# Fitting a minibinder to a helical face of a TerB family protein

A phenylalanine, set among leucines and bordered by charged side chains, marks the site studied here on a TerB family tellurite resistance protein from Campylobacter sp. All structures are computed, and every verdict on binding is predicted from a modeled interface rather than measured.

Target sequence: MAYGLEIGKNEVQILIYTMFADGHVWQGQLDRINELLKLDTTTCSNTQSIYDECKEKLGKINEISMLKLAGLVTEAIDETYFNEQGKRNLLWLMINIAYGNGELHINEKELIEFVADKLEINSSYIKEFKNIAQTLLALINKQKWAEALPYNEAQEIIKDINKDREFLVNNTKDLILVG

Starting minibinder: SRREAIAAIKARLAFERFELLKRQTGDEERAREKFREFLRQGPFSDLSEEEAEEMAREAARPGGLEALARRFQ

Co-folded model of the target and the binder:
């Protein structure tokens, strides 16, 4: 658990909508959300139900417009009270989910920028959060690769990865967690 | 600092990949070519083709890890 963020249903909805910004439905989407929420949050249950609700509201996913996505995201934001910590939590998680496949699509970038503007978060956080998220994901993927190795080799590599993850988290807490 | 921490981790990840590629190919020039392609993925995806080429050349020289760290700063 990297940062121990607290989030609710509406934040999870926004993350799901972010994943659909590129117009694709793919098999691993829910697993991706669950992996990211497990790493960064203290609570994440019932994501299948939330995912199904989001798909219903979106309708035909291959015909989703950015206008419709922004509208649904706005609805979820308006149903949520955000203090400064909650704003950073949401922006951080949106950037993480957008980089889950290793690339940032233009539609995902536009949605992240829309949310940052709506929540009055300085756009410099987008660059910083992106840099942290991509680095953390690379360490997670290295760990998954190492877990497939023989046990003795894997344990040494995983220990080094865990040191790097802890170092990264400890040196980035001030940006992601409001002090 | 935050930037220094991120740069150090990125540089280590990149340099480890380059060292692996050198062992796998047995040919430093082929390893550099594959490394340049790697430098367009994940935490390196914002690098231009020219930046990736320059970084791949710098990684091949003595002090390559430190050079990569300065690039990611």
């Amino acid at each position: 658990m990297a940062y121990g963020l607290e989030i609710g249903k509406n934040e999870v909805q926004i993350l799901i909508y972010t994943m659909f910004a590129d117009g694709h439905v793919w098999q691993g989407q829910l697993d991706r959300i669950n992996e990211l929420l497990k790493l960064d949050t203290t609570t994440c249950s019932n994501t299948q139900s939330i995912y199904d609700e989001c798909k219903e509201k979106l309708g035909k996913i291959n015909e989703i417009s950015m206008l419709k996505l922004a509208g649904l995201v706005t609805e979820a934001i308006d149903e949520t009270y955000f203090n400064e910590q909650g704003k950073r939590n949401l922006l951080w998680l949106m950037i993480n989910i957008a980089y889950g496949n290793g690339e940032l699509h233009i539609n995902e970038k536009e949605l992240i920028e829309f949310v940052a503007d709506k929540l009055e978060i300085n756009s410099s956080y987008i660059k910083e959060f992106k840099n942290i998220a991509q680095t953390l994901l690379a360490l997670i993927n290295k760990q998954k690769w190492a877990e497939a190795l023989p046990y003795n080799e894997a344990q040494e590599i995983i220990k080094d990865i865990n040191k790097d993850r802890e170092f990264l988290v400890n040196n980035t807490k001030d940006l992601i967690l409001v002090g | 600092s935050r930037r220094e921490a991120i740069a150090a981790i990125k540089a280590r990840l990149a340099f480890e990949r380059f060292e692996l590629l050198k062992r796998q190919t047995g040919d430093e020039e082929r390893a550099r070519e594959k490394f340049r392609e790697f430098l367009r993925q994940g935490p390196f995806s914002d690098l231009s083709e020219e930046e990736a080429e320059e970084m791949a050349r710098e990684a091949a020289r003595p002090g390559g890890l430190e050079a990569l760290a300065r690039r990611f700063q």

The binder has 73 residues, and every residue numbered above 100 belongs to the target. The binder's first helix lays Ala5 and Ile9 against that phenylalanine, Phe167, and Leu13 against Ala138 and Leu139. Its Arg2, Arg12 and Glu16 form salt bridges with Glu128, Asp164 and Lys142, respectively. Each design is built from and compared with the incumbent, the best design so far.

## A8K, K10R and P62E

What happens when A8K and K10R in the first helix join P62E in a loop? Predicted affinity increases, and this design becomes the incumbent.

Lys10 hydrogen-bonds to Asn131. Arg10 keeps that bond, adds one to Gln134 and rests against Gln134 and Thr135. Positions 8 and 62 make no lasting target contact before or after. Arginine's broad, donor-rich tip plausibly suits this polar patch, though the three substitutions are not separated.

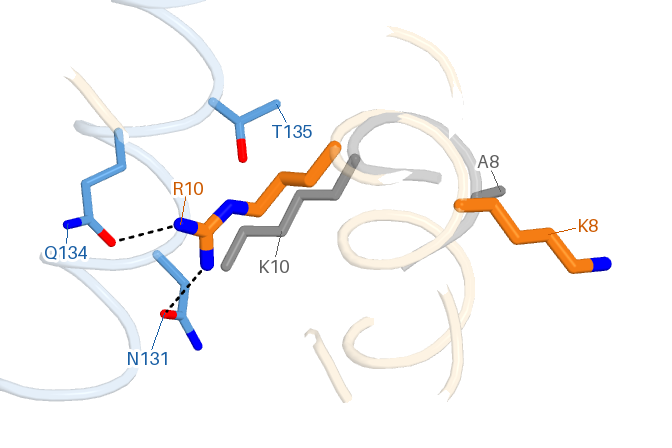
K10R and A8K beside Asn131, Gln134 and Thr135, with old side chains gray, new ones orange and target residues blue. These views use one predicted model apiece and draw its polar contacts as dashes; the discussion ignores those that don't recur across predictions.

## I9V and A69E

How does the binder fare with I9V and A69E? It scores above the incumbent, and both substitutions are carried forward.

In the incumbent, Ile9 touches Thr135, Phe167 and Leu168. The shorter Val9 gives up Leu168 but meets Leu139 and Asp164. Nearby, Ile6 shifts from Asn131 to Ile132, Lys8 reaches Phe167, and Arg10 bonds to the Asn131 backbone. The helix may seat better, although Glu69, without steady contact from the fourth helix, could also contribute.

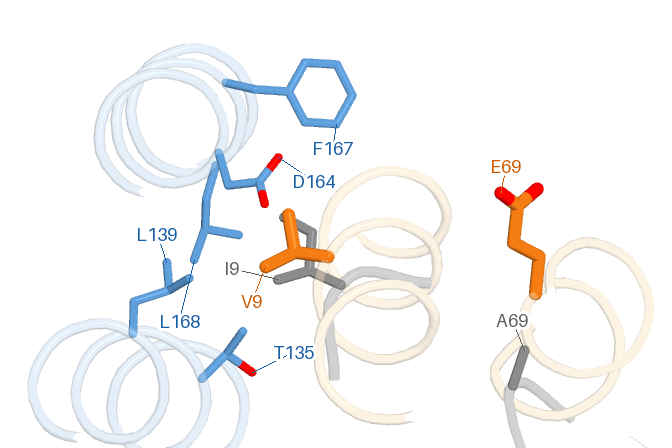
I9V and A69E, shown with target Thr135, Leu139, Asp164, Phe167 and Leu168.

## R2K, I6K and V9W

What follows from combining R2K, I6K and V9W? Predicted affinity decreases sharply, and the incumbent stays.

The model finds no reliable placement for this binder. A charge where Ile6 meets Ile132, or a bulky indole in Val9's space, could be disruptive, but neither can be singled out.

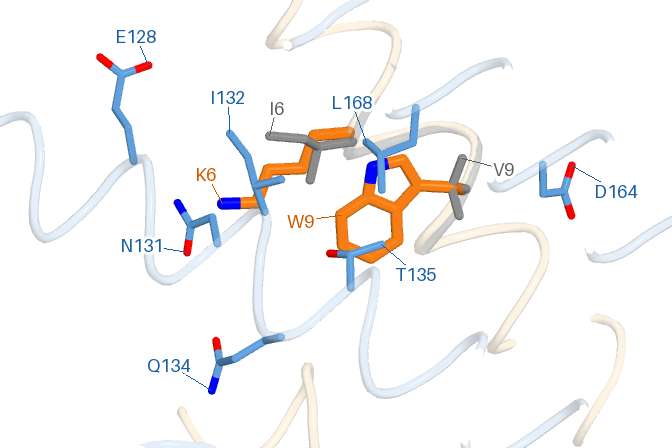
V9W and I6K laid onto the incumbent's pose, near target Asn131, Ile132, Thr135 and Leu168.

## I6F

What does I6F do alone? It is computed to be strongly unfavorable and is dropped.

Ile6 touches Ile132, whereas Phe6 also reaches Asn131 and Leu168. However, Val9 loses Phe167, and Arg10 loses its packing and backbone bond with Asn131. The ring seems to win its contacts by displacing its neighbors.

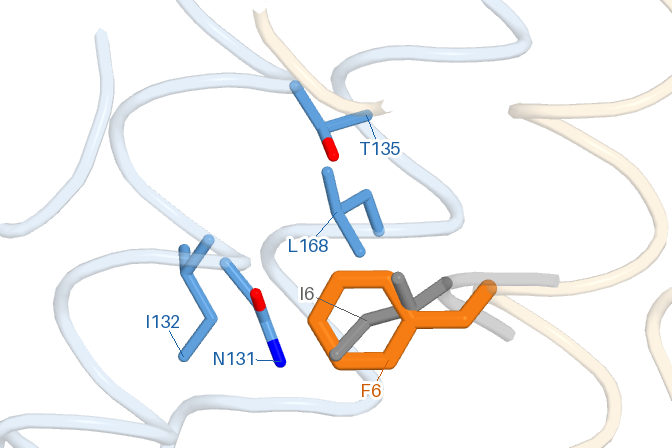
I6F among target Asn131, Ile132, Thr135 and Leu168.

## K8L, R10S and E16R

Where do K8L, R10S and E16R leave the design? It scores far below the incumbent.

Leu8 touches Phe167 as Lys8 does. Ser10 keeps a hydrogen bond to Thr135 but lacks arginine's hold on Asn131. The charge reversal at position 16 trades a salt bridge with Lys142 for one with Asp160, and Val9 leaves Phe167. Reduced reach at position 10 may be part of the cost.

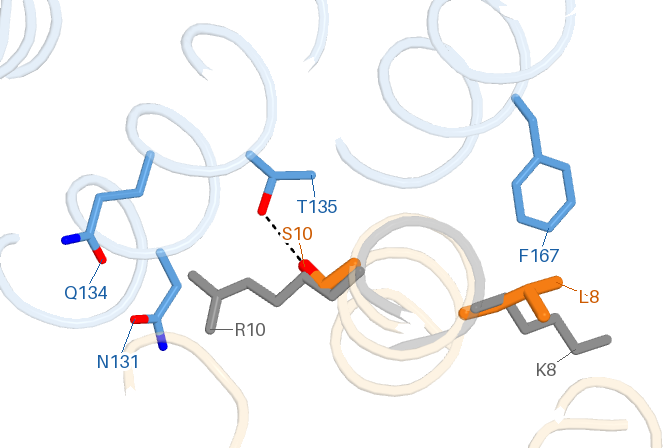
R10S and K8L with target Asn131, Gln134, Thr135 and Phe167.

## V9I, L13P and F15Y

How does the first helix take V9I, L13P and F15Y? Together they are expected to reduce affinity greatly, and none is kept.

Ile9 adds Leu168 to valine's contacts, and position 15 stays off the target. Pro13 retains Lys142 but loses leucine's contacts with Ala138 and Leu139. Proline lacks the backbone hydrogen-bond donor a helix needs, so distortion is a reasonable, unproven explanation.

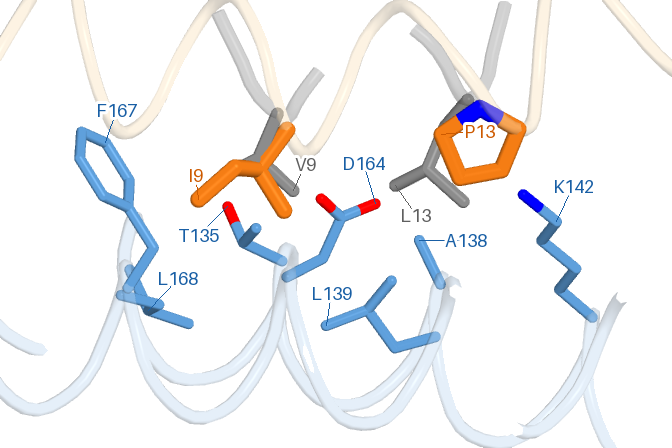
V9I and L13P facing target Ala138, Leu139, Lys142, Phe167 and Leu168.

## R2L, I6F and E16P

What comes of R2L, I6F and E16P? Predicted affinity decreases steeply, leaving the incumbent in place.

No dependable complex emerges. The design removes the salt-bridging side chains Arg2 and Glu16, puts proline in a helix and includes Phe6, already costly alone. Several penalties may add up.

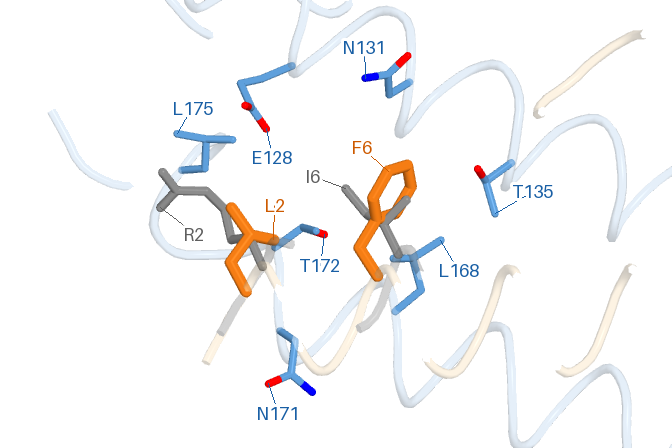
R2L and I6F near target Glu128, Asn131, Leu168, Thr172 and Leu175.

## R10H

What is the effect of R10H by itself? The design scores far below the incumbent, so arginine stays.

His10 still touches and hydrogen-bonds to Thr135, but no longer engages Asn131. Val9 also loses Asp164, Leu13 loses Lys142, and the loop residue Pro43 loses Gln134. Histidine is shorter and mostly neutral, suggesting that arginine's reach or charge matters here.

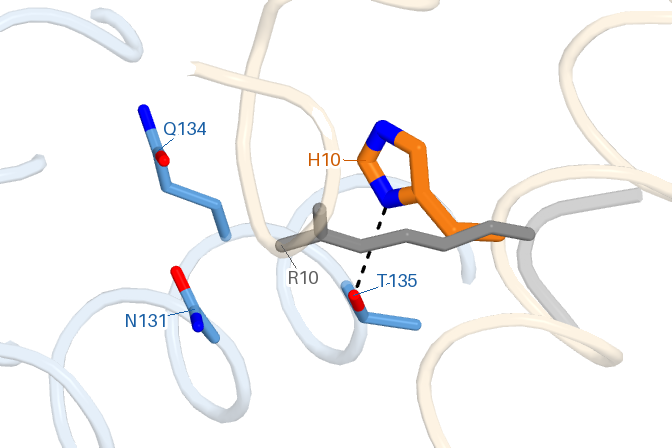
R10H beside target Asn131, Gln134 and Thr135.

## R2K, R10D and D46T

How do R2K, R10D and D46T compare with the incumbent? The combination is computed to be highly unfavorable and is set aside.

Its placement is too uncertain for contacts to be read. Asp10 is short and acidic where arginine appears useful, and neutral Thr46 cannot reproduce the salt bridge from Asp46 to Lys130. Either could contribute.

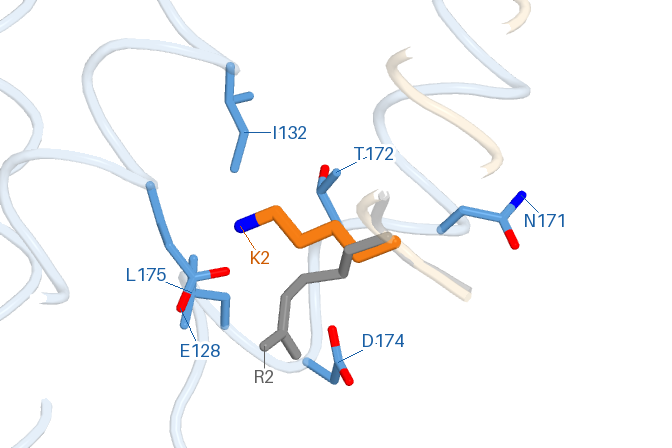
R2K laid onto the incumbent's pose, near target Glu128, Thr172, Asp174 and Leu175.

## R2L and R10L

What if R2L and R10L exchange two arginines for leucines? This is expected to reduce affinity severely, and the incumbent remains.

Again the model cannot settle on a bound arrangement. Leucine's side chain offers neither Arg2's salt bridges nor Arg10's hydrogen bonds. The R10H result makes position 10 a plausible source of the loss.

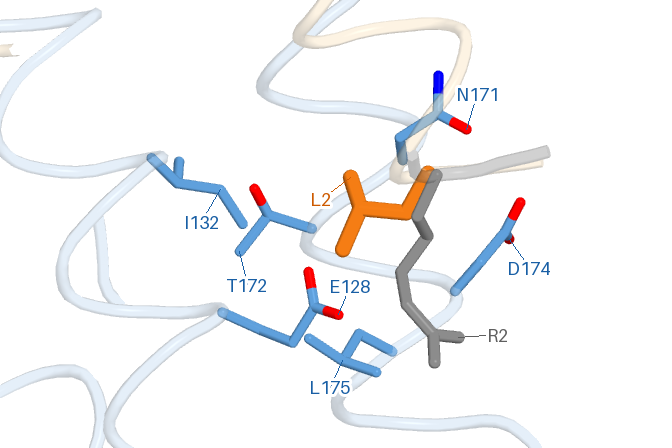
R2L with target Glu128, Thr172, Asp174 and Leu175.

## L13V

How does L13V change the design? Predicted affinity increases, making this the new incumbent.

Val13 keeps leucine's contacts with Ala138 and Lys142 while releasing Leu139. Farther along the helix, Glu16 now lies against Lys142 and Arg17 against Trp145. A smaller side chain may let this stretch settle closer, outweighing Glu16's approach to the like-charged Asp160 and Arg10's lost packing with Asn131.

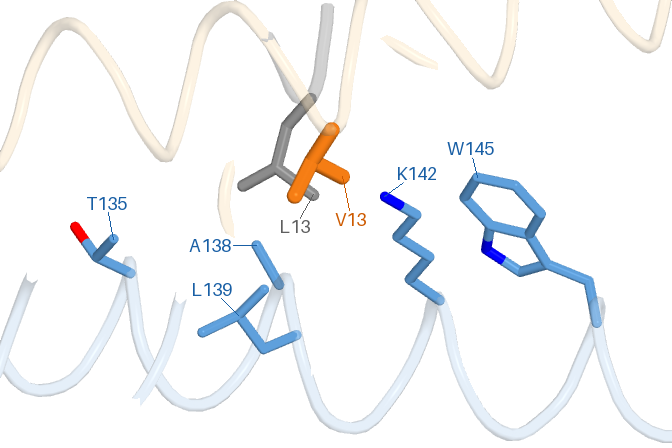
L13V opposite target Ala138, Leu139, Lys142 and Trp145.

## R17I and F38V

What do R17I and, in the second helix, F38V bring? The design scores below the incumbent, and neither is retained.

Ile17 touches Trp145 as Arg17 does, Leu21 joins it, and Val38 grazes a ring that Phe38 does not steadily reach. Meanwhile Lys8 loses Phe167 and Phe44 loses Ala138. Those losses, or altered internal packing without Phe38, might offset the gains.

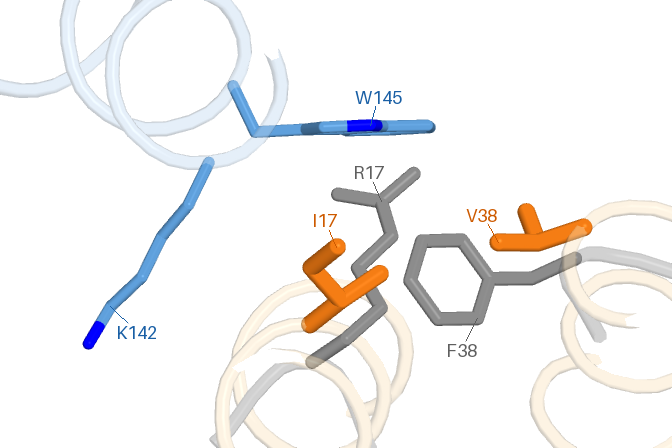
R17I and F38V near target Lys142 and Trp145.

## V13I

What difference does the extra carbon of V13I make? It is computed to be unfavorable, so valine stays.

Ile13 keeps Ala138 and exchanges Lys142 for Leu139. In the binder's loop, Pro43 loses Leu137, Phe44 loses Ala138, and Asp46 loses its salt bridge with Lys130. The added bulk may nudge that loop away.

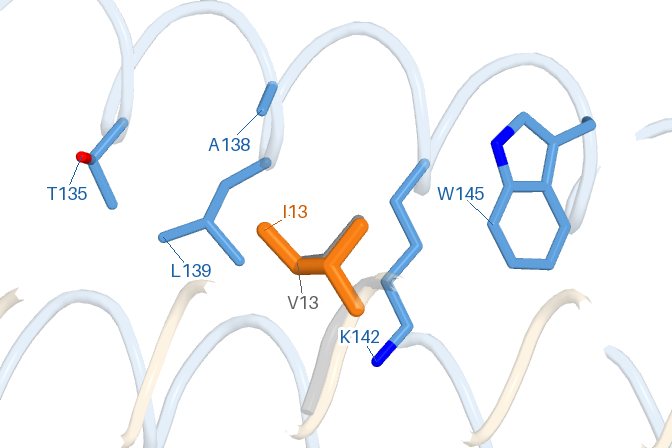
V13I facing target Ala138, Leu139 and Lys142.

## R2E

What does the charge reversal R2E do? Predicted affinity is essentially unchanged, and the incumbent keeps its place.

Glu2 loses arginine's salt bridges with Glu128 and Asp174 but still lies against Thr172 and Leu175, while Ser45 gains contact with Glu103. These bridges near the helix end apparently add little, perhaps because water competes for the charges.

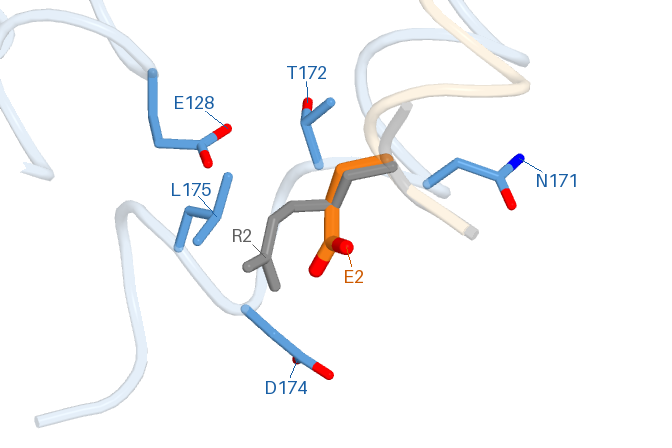
R2E beside target Glu128, Thr172, Asp174 and Leu175.

## V9M, V13W and R23Y

How do V9M, V13W and R23Y fare together? The design scores far below the incumbent and is not adopted.

The model gives no trustworthy binding geometry. Both compact valines become larger, and Tyr23 cannot replace Arg23's salt bridge with Glu153. Crowding would fit the other results at position 13, but the effects are not isolated.

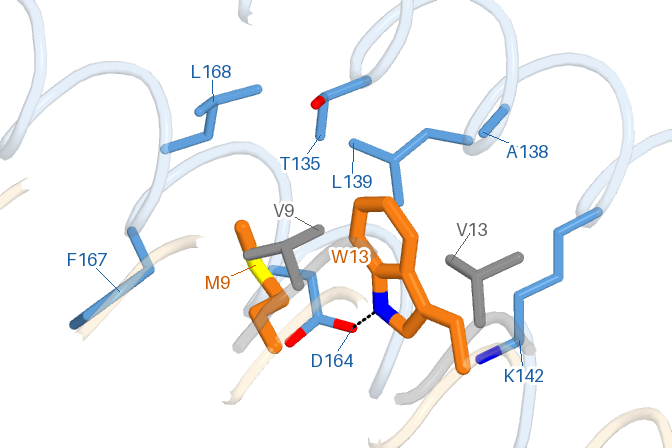
V13W and V9M with target Thr135, Ala138, Leu139, Lys142 and Phe167.

## The resulting design

The best design overall carries A8K, I9V, K10R, L13V, P62E and A69E. It scores far above the start, and its interface is modeled with confidence.

Final sequence: SRREAIAKVRARVAFERFELLKRQTGDEERAREKFREFLRQGPFSDLSEEEAEEMAREAAREGGLEALERRFQ

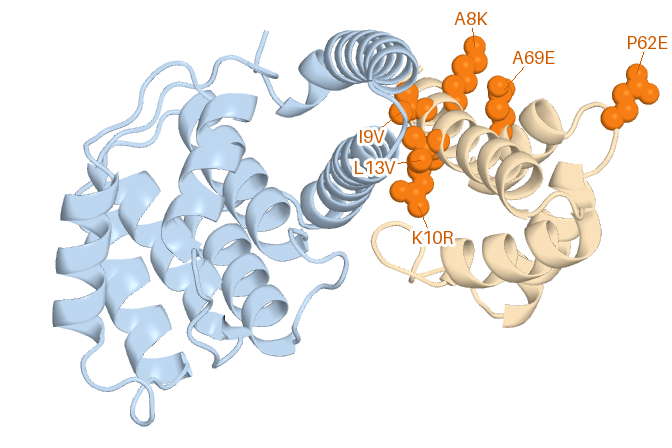
The whole final complex, with the target pale blue, the binder pale orange and side chains that differ from the start as orange spheres.

## What this target wants

The predictions favor a helix with compact nonpolar side chains at the center of its binding face. Ala5 and Val9 sit against Phe167, and Val13 meets Ala138 and Lys142. Valine outperforms leucine and isoleucine at position 13, while its advantage at position 9 is seen only alongside A69E. Position 6 prefers isoleucine to phenylalanine, and position 10, beside Thr135, favors arginine.

Around this center, the best model pairs Arg12 with Asp164, Glu16 with Lys142, Arg23 with Glu153 and Asp46 with Lys130, though none of these pairs is tested alone. Arg17 and Leu20 cover Trp145, and Pro43 and Phe44 add loop contacts around Ala138. Position 2 accepts either arginine or glutamate.

The predictions argue against bulky rings at positions 6, 9 and 13, proline within the binding helix, and shorter replacements for Arg10, with only I6F and R10H showing these penalties in isolation. They favor side chains that let their neighbors stay seated over those that merely add contacts of their own.